Q: The target is an isochorismatase family protein from Brevundimonas sp.: MTQTPLEIDTSRTALVLVDLQNFTVALPTRPHTGAEVLERAARLAEACRAVGILVILVRVESGAVGLKPLLDQPAQVWDLPPGAHDFPEVLGPKASDVVVTKYNWGGFFGTDLDIQLRRRGIDTLIVGGLVTGIGVDTTVRQAHERGYNQIVLSDGCAGFTAEEHAYCLATIFPRLARLRTTDAALSELSDR

The starting design is a 64-residue minibinder: MTKEELLQEIMKLFEKMAEKDPELIKQFRQFLKWFGEYANKEQIESLLKILKENPDIDIFSDLI

Folding the sequences together gives this model.
């Protein structure tokens, strides 16, 4: 079954990249490595900037005091080295980018992401990043609850397992978004 | 123990977790190269303690 054209309105669209940071890119992810996701995201971000699509880089500040649910197996607290939370240089941020810091799974919870989008008249999000079943999935669901149209990059994210990633792409994201590979999204932008 | 000895112990635990999956071993080695380059000895000791207490790949999800 062929997919319909995306018909991207550059003035109402933003690229939202979730947690592509030095420490997350280093995580063991599937089916795509952090380096592969980063490479794809960096290419798409440059293409988006070139056509005037807003690029939003979401970062997580791990280790901050926040809501910690009681679990059957308590979460471990990691002590990360300097620079772990920084963006890789290839990604940015560039002068035109927006940076959003989160302390929880989703990009919208407790952040200015929605305000940044609304004040610019954005109604459509292209979403990618790390990891598929946590930060990406939560952000996609939060955006859905807020009425955003979404395009999720099927190879622009990766999970802790291939099964986690495949579940999101097959079962969840098709109900909330249109799915495209990074190359398909790039092709749609270059055809403008 | 020296930083090198601590990193070797961590890699042994990562290799057990990987169950001879060559791609996962490669990713763990790359993670440890990055972590070991920037972490101090106390941070490396903390990671080793975490892995000894819970040698499960799911510990990475606690970062995010």
């Amino acid at each position: 079954m062929t997919q319909t054209p995306l018909e991207i309105d550059t003035s109402r669209t933003a690229l939202v990249l979730v947690d592509l940071q030095n420490f997350t890119v280093a995580l063991p992810t599937r089916p795509h490595t952090g380096a592969e996701v980063l490479e794809r995201a960096a290419r798409l971000a440059e293409a988006c900037r070139a056509v005037g699509i807003l690029v939003i880089l979401v970062r997580v500040e791990s280790g901050a005091v926040g809501l910690k649910p009681l679990l059957d197996q308590p979460a471990q607290v990691w002590d990360l080295p300097p620079g772990a939370h920084d963006f890789p240089e290839v990604l940015g941020p560039k002068a035109s980018d927006v940076v959003v810091t989160k302390y929880n799974w989703g990009g919208f919870f407790g952040t200015d992401l929605d305000i940044q989008l609304r004040r610019r008249g954005i109604d459509t999000l292209i979403v990618g990043g790390l990891v598929t079943g946590i930060g990406v999935d939560t952000t996609v669901r939060q955006a859905h609850e807020r009425g955003y149209n979404q395009i999720v990059l099927s190879d622009g994210c990766a999970g802790f397992t291939a099964e986690e990633h495949a579940y999101c792409l097959a079962t969840i994201f098709p109900r909330l978004a249109r799915l495209r590979t990074t190359d398909a999204a790039l092709s749609e932008l270059s055809d403008r | 123990m020296t930083k090198e000895e601590l990193l070797q112990e961590i890699m042994k635990l990562f290799e057990k977790m990987a169950e001879k999956d060559p791609e996962l071993i490669k990713q763990f080695r790359q993670f440890l190269k990055w972590f070991g380059e920037y972490a101090n000895k106390e941070q490396i000791e903390s990671l080793l303690k975490i892995l000894k207490e819970n040698p499960d790949i799911d510990i990475f999800s606690d970062l995010i």

How does it sit?

A: These structures and outcomes are computed, and none comes from an experiment. The binder's second helix lies against target Ala26, Pro28, Arg30 and Pro81, and its third meets target Gln76 to Leu80. Its fourth helix and tail reach target Phe23, Trp78, Val131, Ile134 and Phe160.

Q: Binder Gln27 touches target Pro28 and hydrogen-bonds to the Thr29 backbone, while binder Ala39 and Asn54 graze the target. How do Gln27→Glu, Ala39→Asp and Asn54→Ala affect affinity?

A: Predicted affinity falls sharply. Glu27 adds a salt bridge to target Arg30, but the other two make no steady contact, and binder Gln43 loses its hydrogen bond to target Asp79. An extra charge pair apparently cannot compensate.

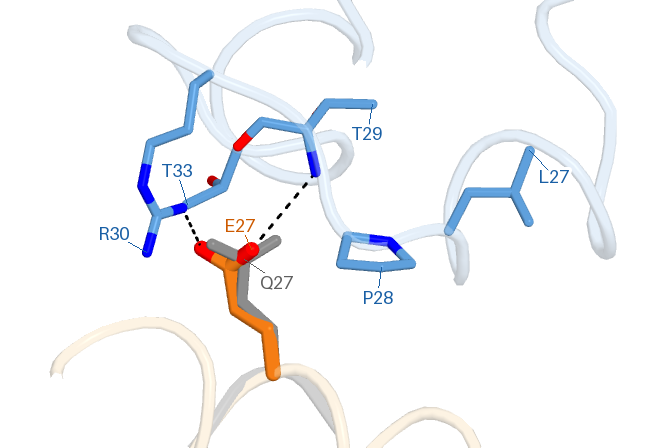
Gln27→Glu near target Pro28, Thr29 and Arg30, with the old side chain gray, the new one orange and target residues blue. Only one of the repeated predictions is pictured each time, with dashes for its possible hydrogen bonds; the text counts only contacts that most of the models share.

Q: Binder Asp62 touches target Ala75 and bonds to the Gln76 backbone. Would Asp62→Ala, with Gln27→Met and Ala39→Val, be worth keeping?

A: No, predicted binding declines steeply. Met27 lies along target Pro28 to Arg30, Ala62 touches only target Gln76, and Val39 has no steady partner. Positions 27 and 62 both lose hydrogen bonds to the target's backbone, which may contribute.

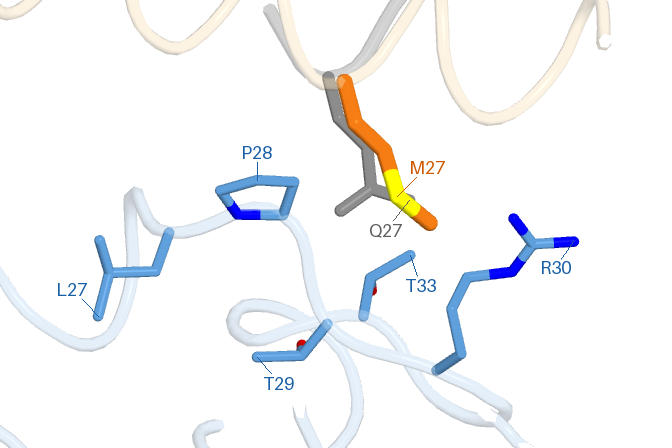
Gln27→Met beside target Pro28, Thr29 and Arg30.

Q: Binder Glu23 touches target Arg30, Gln43 bonds to target Asp79 and Leu80, and Ile50 meets target Gln76 and Trp78. How do Glu23→Asn, Gln43→Leu and Ile50→Leu alter recognition?

A: Modelled recognition worsens greatly. Asn23 loses contact, Leu43 trades its hydrogen bonds for contact with target Trp78, and Leu50 shifts toward target Pro74. Binder Trp34 and Phe35 also leave target Pro81, suggesting a wider disturbance.

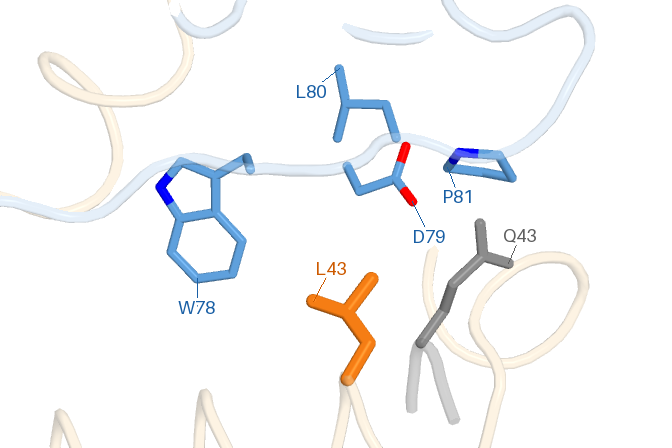
Gln43→Leu near target Trp78, Asp79 and Leu80.

Q: Binder Phe60 rests against target Leu27, Pro28, Trp78 and Phe160, and binder Ile59 against that tryptophan. Will Asn54→Leu, Ile59→Leu and Phe60→Gln make the binder stickier?

A: No, it is expected to be far less sticky, and no reliable binding arrangement emerges. Removing an aromatic ring from such hydrophobic surroundings is a plausible cause.

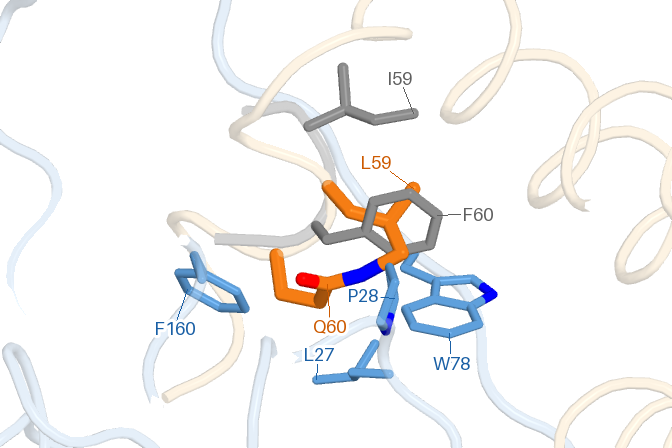
Phe60→Gln and Ile59→Leu with target Leu27, Pro28, Trp78 and Phe160.

Q: At the binder positions by target Arg30, Asp79 and Gln73, are Glu23→Ser, Gln43→Asn and Asn54→Pro beneficial, detrimental or neutral?

A: Detrimental, in the prediction. Ser23 hydrogen-bonds to target Arg30, and Pro54 has no steady contact. Asn43 bonds to target Asp79 but, being shorter, may be unable to reach the Leu80 backbone.

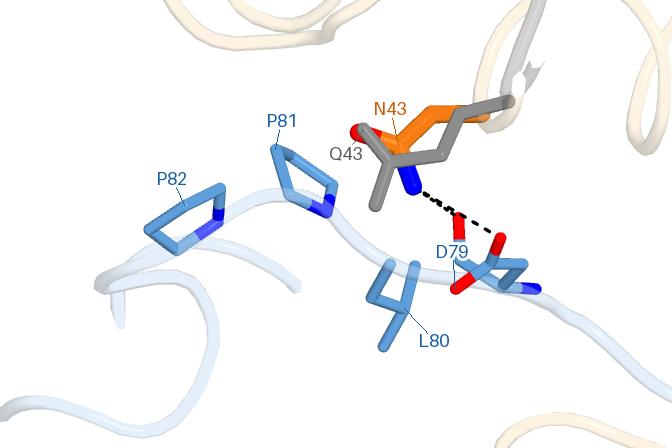
Gln43→Asn beside target Asp79 and Leu80.

Q: Binder Leu63 touches target Phe23, Trp78 and Leu80. Binder Ile64 meets target Phe23, Val131, Ile134 and Phe160, and Ile25 has no steady contact. What happens with Ile25→Leu, Leu63→Met and Ile64→Leu?

A: Predicted binding goes up, making this the best design so far, and all three substitutions carry forward. Met63 and Leu64 both reach target Leu27, binder Asp62 gains a hydrogen bond to target Trp78, and Leu25 stays off the interface. The reshaped tail may fit the hydrophobic patch better, though no substitution can be credited alone.

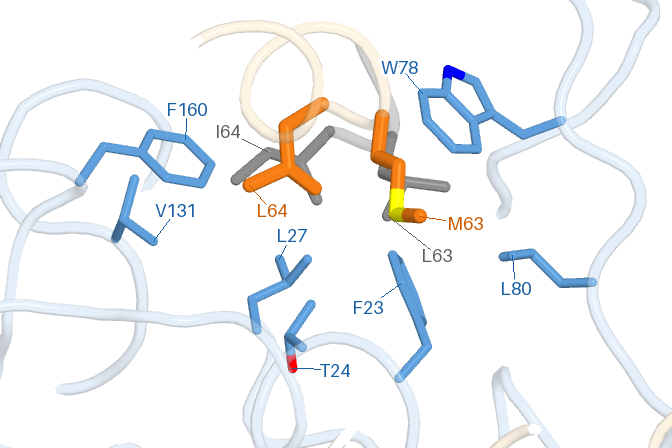
Ile64→Leu and Leu63→Met among target Phe23, Leu27, Trp78 and Phe160.

Q: Binder Asp62 now bonds to target Gln76 and Trp78, while binder Glu23 and Leu47 only brush the target. How do Glu23→Arg, Leu47→Met and Asp62→Val affect affinity?

A: Computed affinity drops far below that of the best design so far. Met47 touches target Trp78, but Arg23 and Val62 have no steady partners. Valine cannot replace aspartate's hydrogen bonds, and arginine may be repelled by target Arg30.

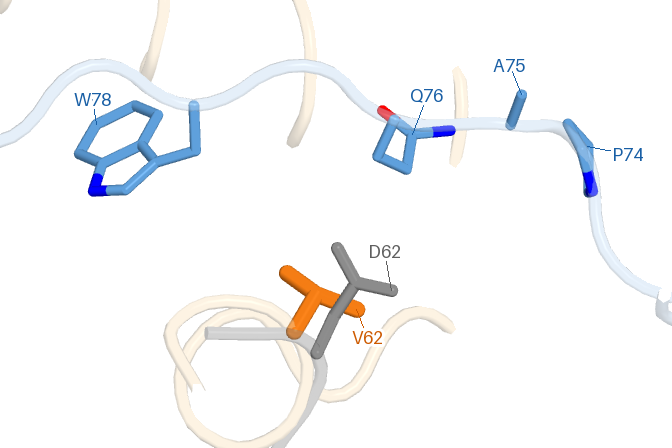
Asp62→Val near target Gln76 and Trp78.

Q: Binder Leu24 touches target Pro28, and Leu64 sits against target Phe23, Leu27, Val131 and Phe160. Would Leu24→Asn and Leu64→Asp, plus a longer acid from Asp62→Glu, be worth adopting?

A: No, predicted binding declines severely, and the binder cannot be placed with confidence. Putting a charge in the hydrophobic site at position 64 is probably costly, though the other substitutions may share the blame.

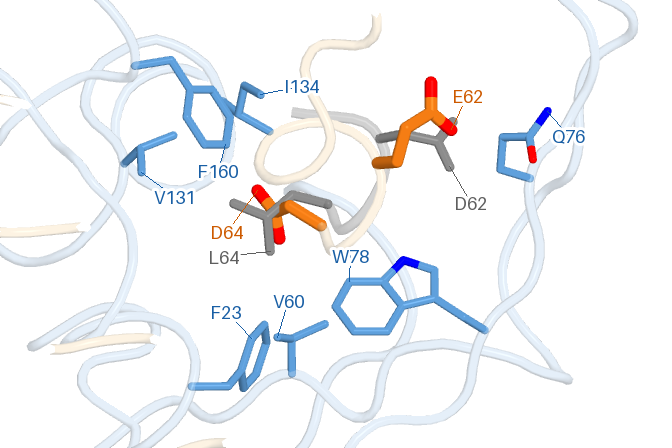
Leu64→Asp and Asp62→Glu with target Phe23, Gln76, Trp78 and Phe160.

Q: Binder Gln27 touches target Pro28 and Thr33 and bonds to Thr29. Binder Ser46 skims target Val77 and Asp79, and Glu15 has no steady contact. How do Glu15→Lys, Gln27→Leu and Ser46→Asn alter recognition?

A: Predicted recognition improves, so all three are kept in the best design so far. Leu27 gives up the hydrogen bond but lies against target Pro28, Arg30 and Thr33. Asn46 bonds to the backbone of target Val77 and Asp79, binder Glu23 forms a salt bridge with target Arg30, and Lys15 stays clear. Nonpolar packing and the new polar links may both help.

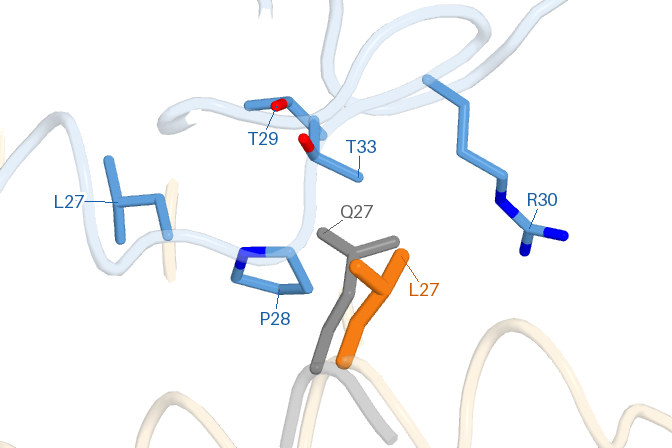
Gln27→Leu beside target Pro28, Arg30 and Thr33.

Q: Binder Gln43 still bonds to target Asp79 and Leu80, while binder Glu53 and Asp58 graze target Gln76 and Gln73, respectively. Will Gln43→Thr, Glu53→Asn and Asp58→Glu make it stickier?

A: No, it is predicted to be about as sticky, so they are not kept. Thr43 touches both partners without hydrogen bonds, and Asn53 and Glu58 contribute little contact. Binder Phe31, Phe35 and Leu47 gain contact with target Trp78, perhaps offsetting the losses.

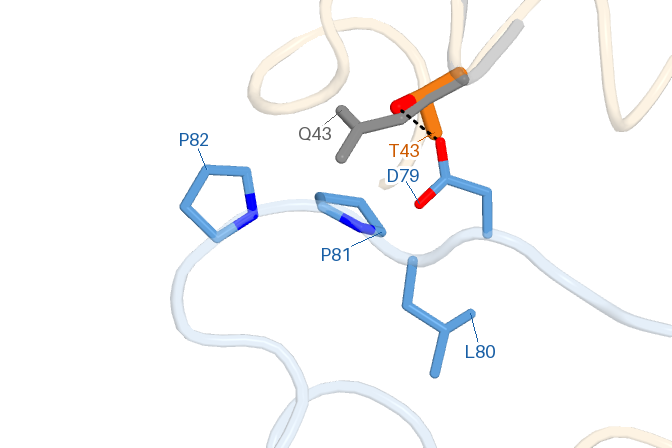
Gln43→Thr next to target Asp79 and Leu80.

Q: Binder Asn54 now hydrogen-bonds to target Gln73. Is Asn54→Gln, with Gln43→Thr and Glu53→Asn again, beneficial, detrimental or neutral?

A: Neutral as modelled, so the best design so far stands. Gln54 bonds to target Gln73 and Gln76, and Thr43 to target Asp79. Such bonds may add little, since they replace bonds to water.

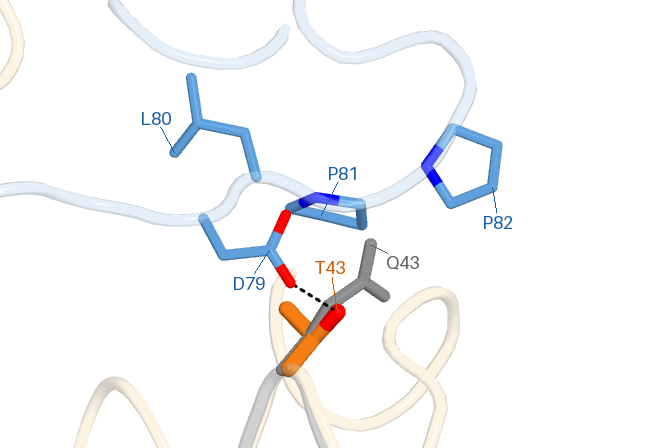
Gln43→Thr with target Asp79, Leu80 and Pro81.

Q: Binder Glu23 and Leu27 both engage target Arg30, and binder Phe31 touches target Ala26 and Leu27. What happens with Glu23→Asn, Leu27→Tyr and Phe31→Tyr?

A: Expected binding goes down sharply. Target Arg30 loses its salt bridges to binder positions 21 and 23. Tyr27 shifts to target Leu27 and Pro28, and Tyr31 hardly reaches the target. The larger side chains may unseat this helix.

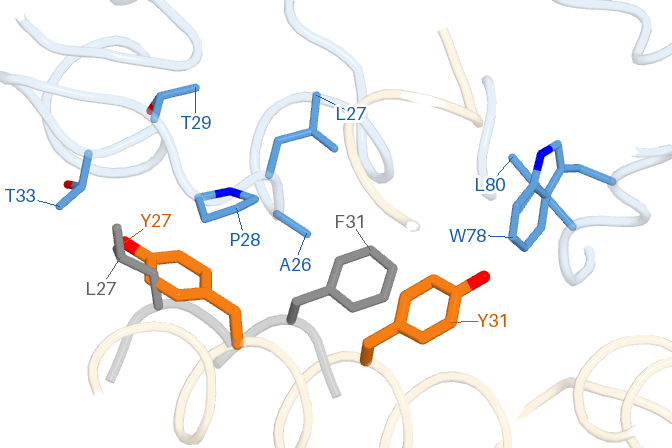
Leu27→Tyr and Phe31→Tyr near target Ala26, Leu27 and Pro28.

Q: Binder Met63 touches target Phe23 and Trp78, Leu64 occupies the patch by target Ile134 and Phe160, and Lys52 has no steady contact. How do Lys52→Glu, Met63→Leu and Leu64→Phe affect affinity?

A: There is no discernible predicted effect, and they are not kept. Leu63 adds target Leu80, Phe64 meets target Thr24, Leu27, Val60, Ile134 and Phe160, and Glu52 stays clear. The site seems to accept several hydrophobic shapes.

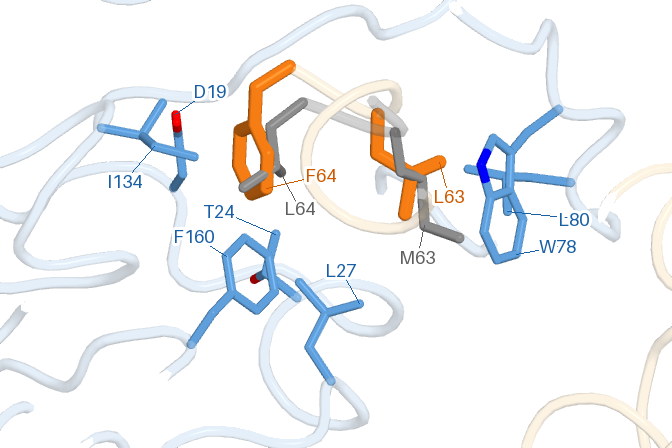
Leu64→Phe and Met63→Leu among target Leu27, Trp78, Ile134 and Phe160.

Q: Binder Ala39 touches target Pro81, Ile59 target Trp78, and Phe60 target Leu27, Pro28 and Phe160. Would Ala39→Asp, Ile59→Val and Phe60→Lys be worth keeping?

A: No, computed binding declines heavily, with no trustworthy placement of the binder. Lysine, like glutamine earlier, probably suits Phe60's nonpolar neighbors poorly, but position 59 changes in both variants too.

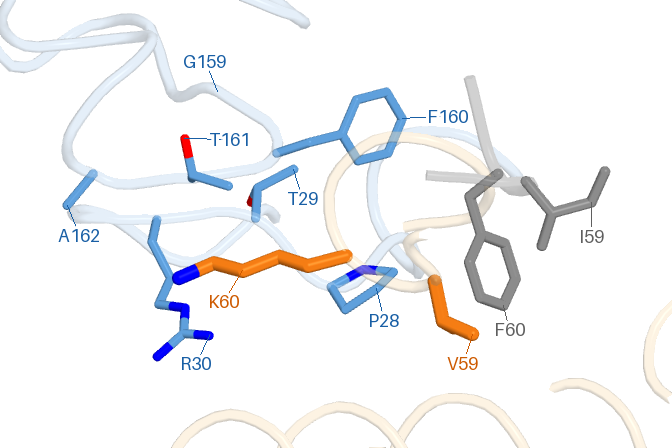
Phe60→Lys and Ile59→Val, overlaid on the earlier design's pose, near target Pro28 and Phe160.

Q: Binder Glu23 and Leu27 hold target Arg30, and Gln43 bonds to target Asp79 and Leu80. How do Glu23→Gln, Leu27→Ala and Gln43→Ile alter recognition?

A: Predicted recognition worsens greatly. Gln23 touches target Arg30 without a salt bridge, Ala27 keeps only target Pro28, and Ile43 rests on target Asp79 to Pro81 without hydrogen bonds. Losing both charge pairing and packing around that arginine is a likely contributor.

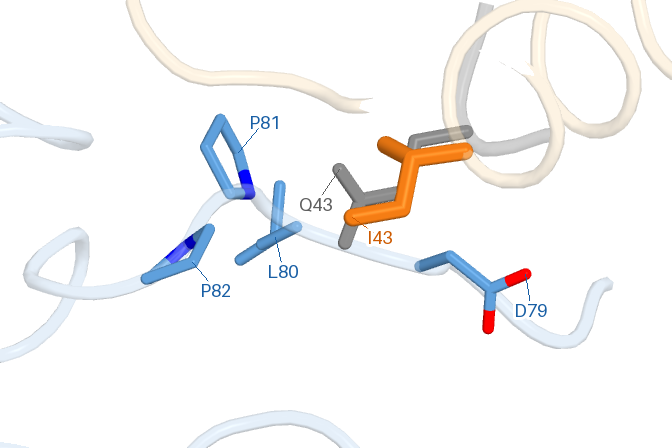
Gln43→Ile beside target Asp79, Leu80 and Pro81.

Q: Which design is best overall?

A: The one carrying Glu15→Lys, Ile25→Leu, Gln27→Leu, Ser46→Asn, Leu63→Met and Ile64→Leu. It is predicted to bind far better than the start, with a confidently modelled interface.

Its sequence is: MTKEELLQEIMKLFKKMAEKDPELLKLFRQFLKWFGEYANKEQIENLLKILKENPDIDIFSDML

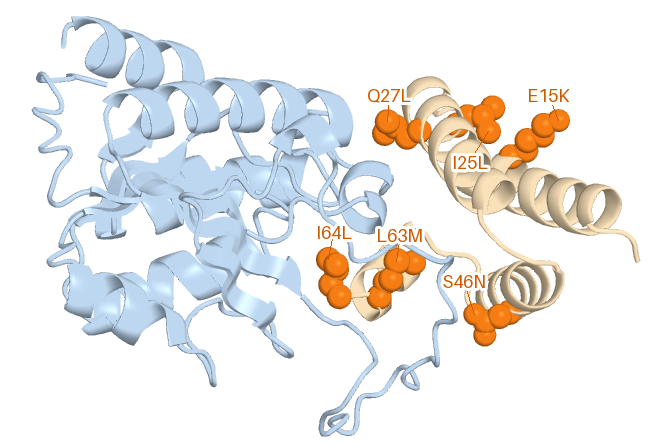
The final complex, with the target pale blue, the binder pale orange and side chains that differ from the start as orange spheres.

Q: What does this target want from a binder?

A: The predictions favor hydrophobic side chains against target Phe23, Leu27, Pro28, Trp78 and Phe160: binder Phe60, leucine or methionine at 63, and leucine or phenylalanine at 64. Binder Leu27, Phe31 and Trp34 extend that packing along the second helix.

Around it, they favor acids at binder 21 and 23 for target Arg30, Asp62 for target Gln76 and Trp78, and Asn46 with glutamine or threonine at 43 for the target loop around Asp79.

They disfavor polar or charged side chains at 60, aspartate at 64, leucine or isoleucine at 43, and replacing Glu23 or Asp62. Since substitutions always come in groups, each of these preferences is an inference.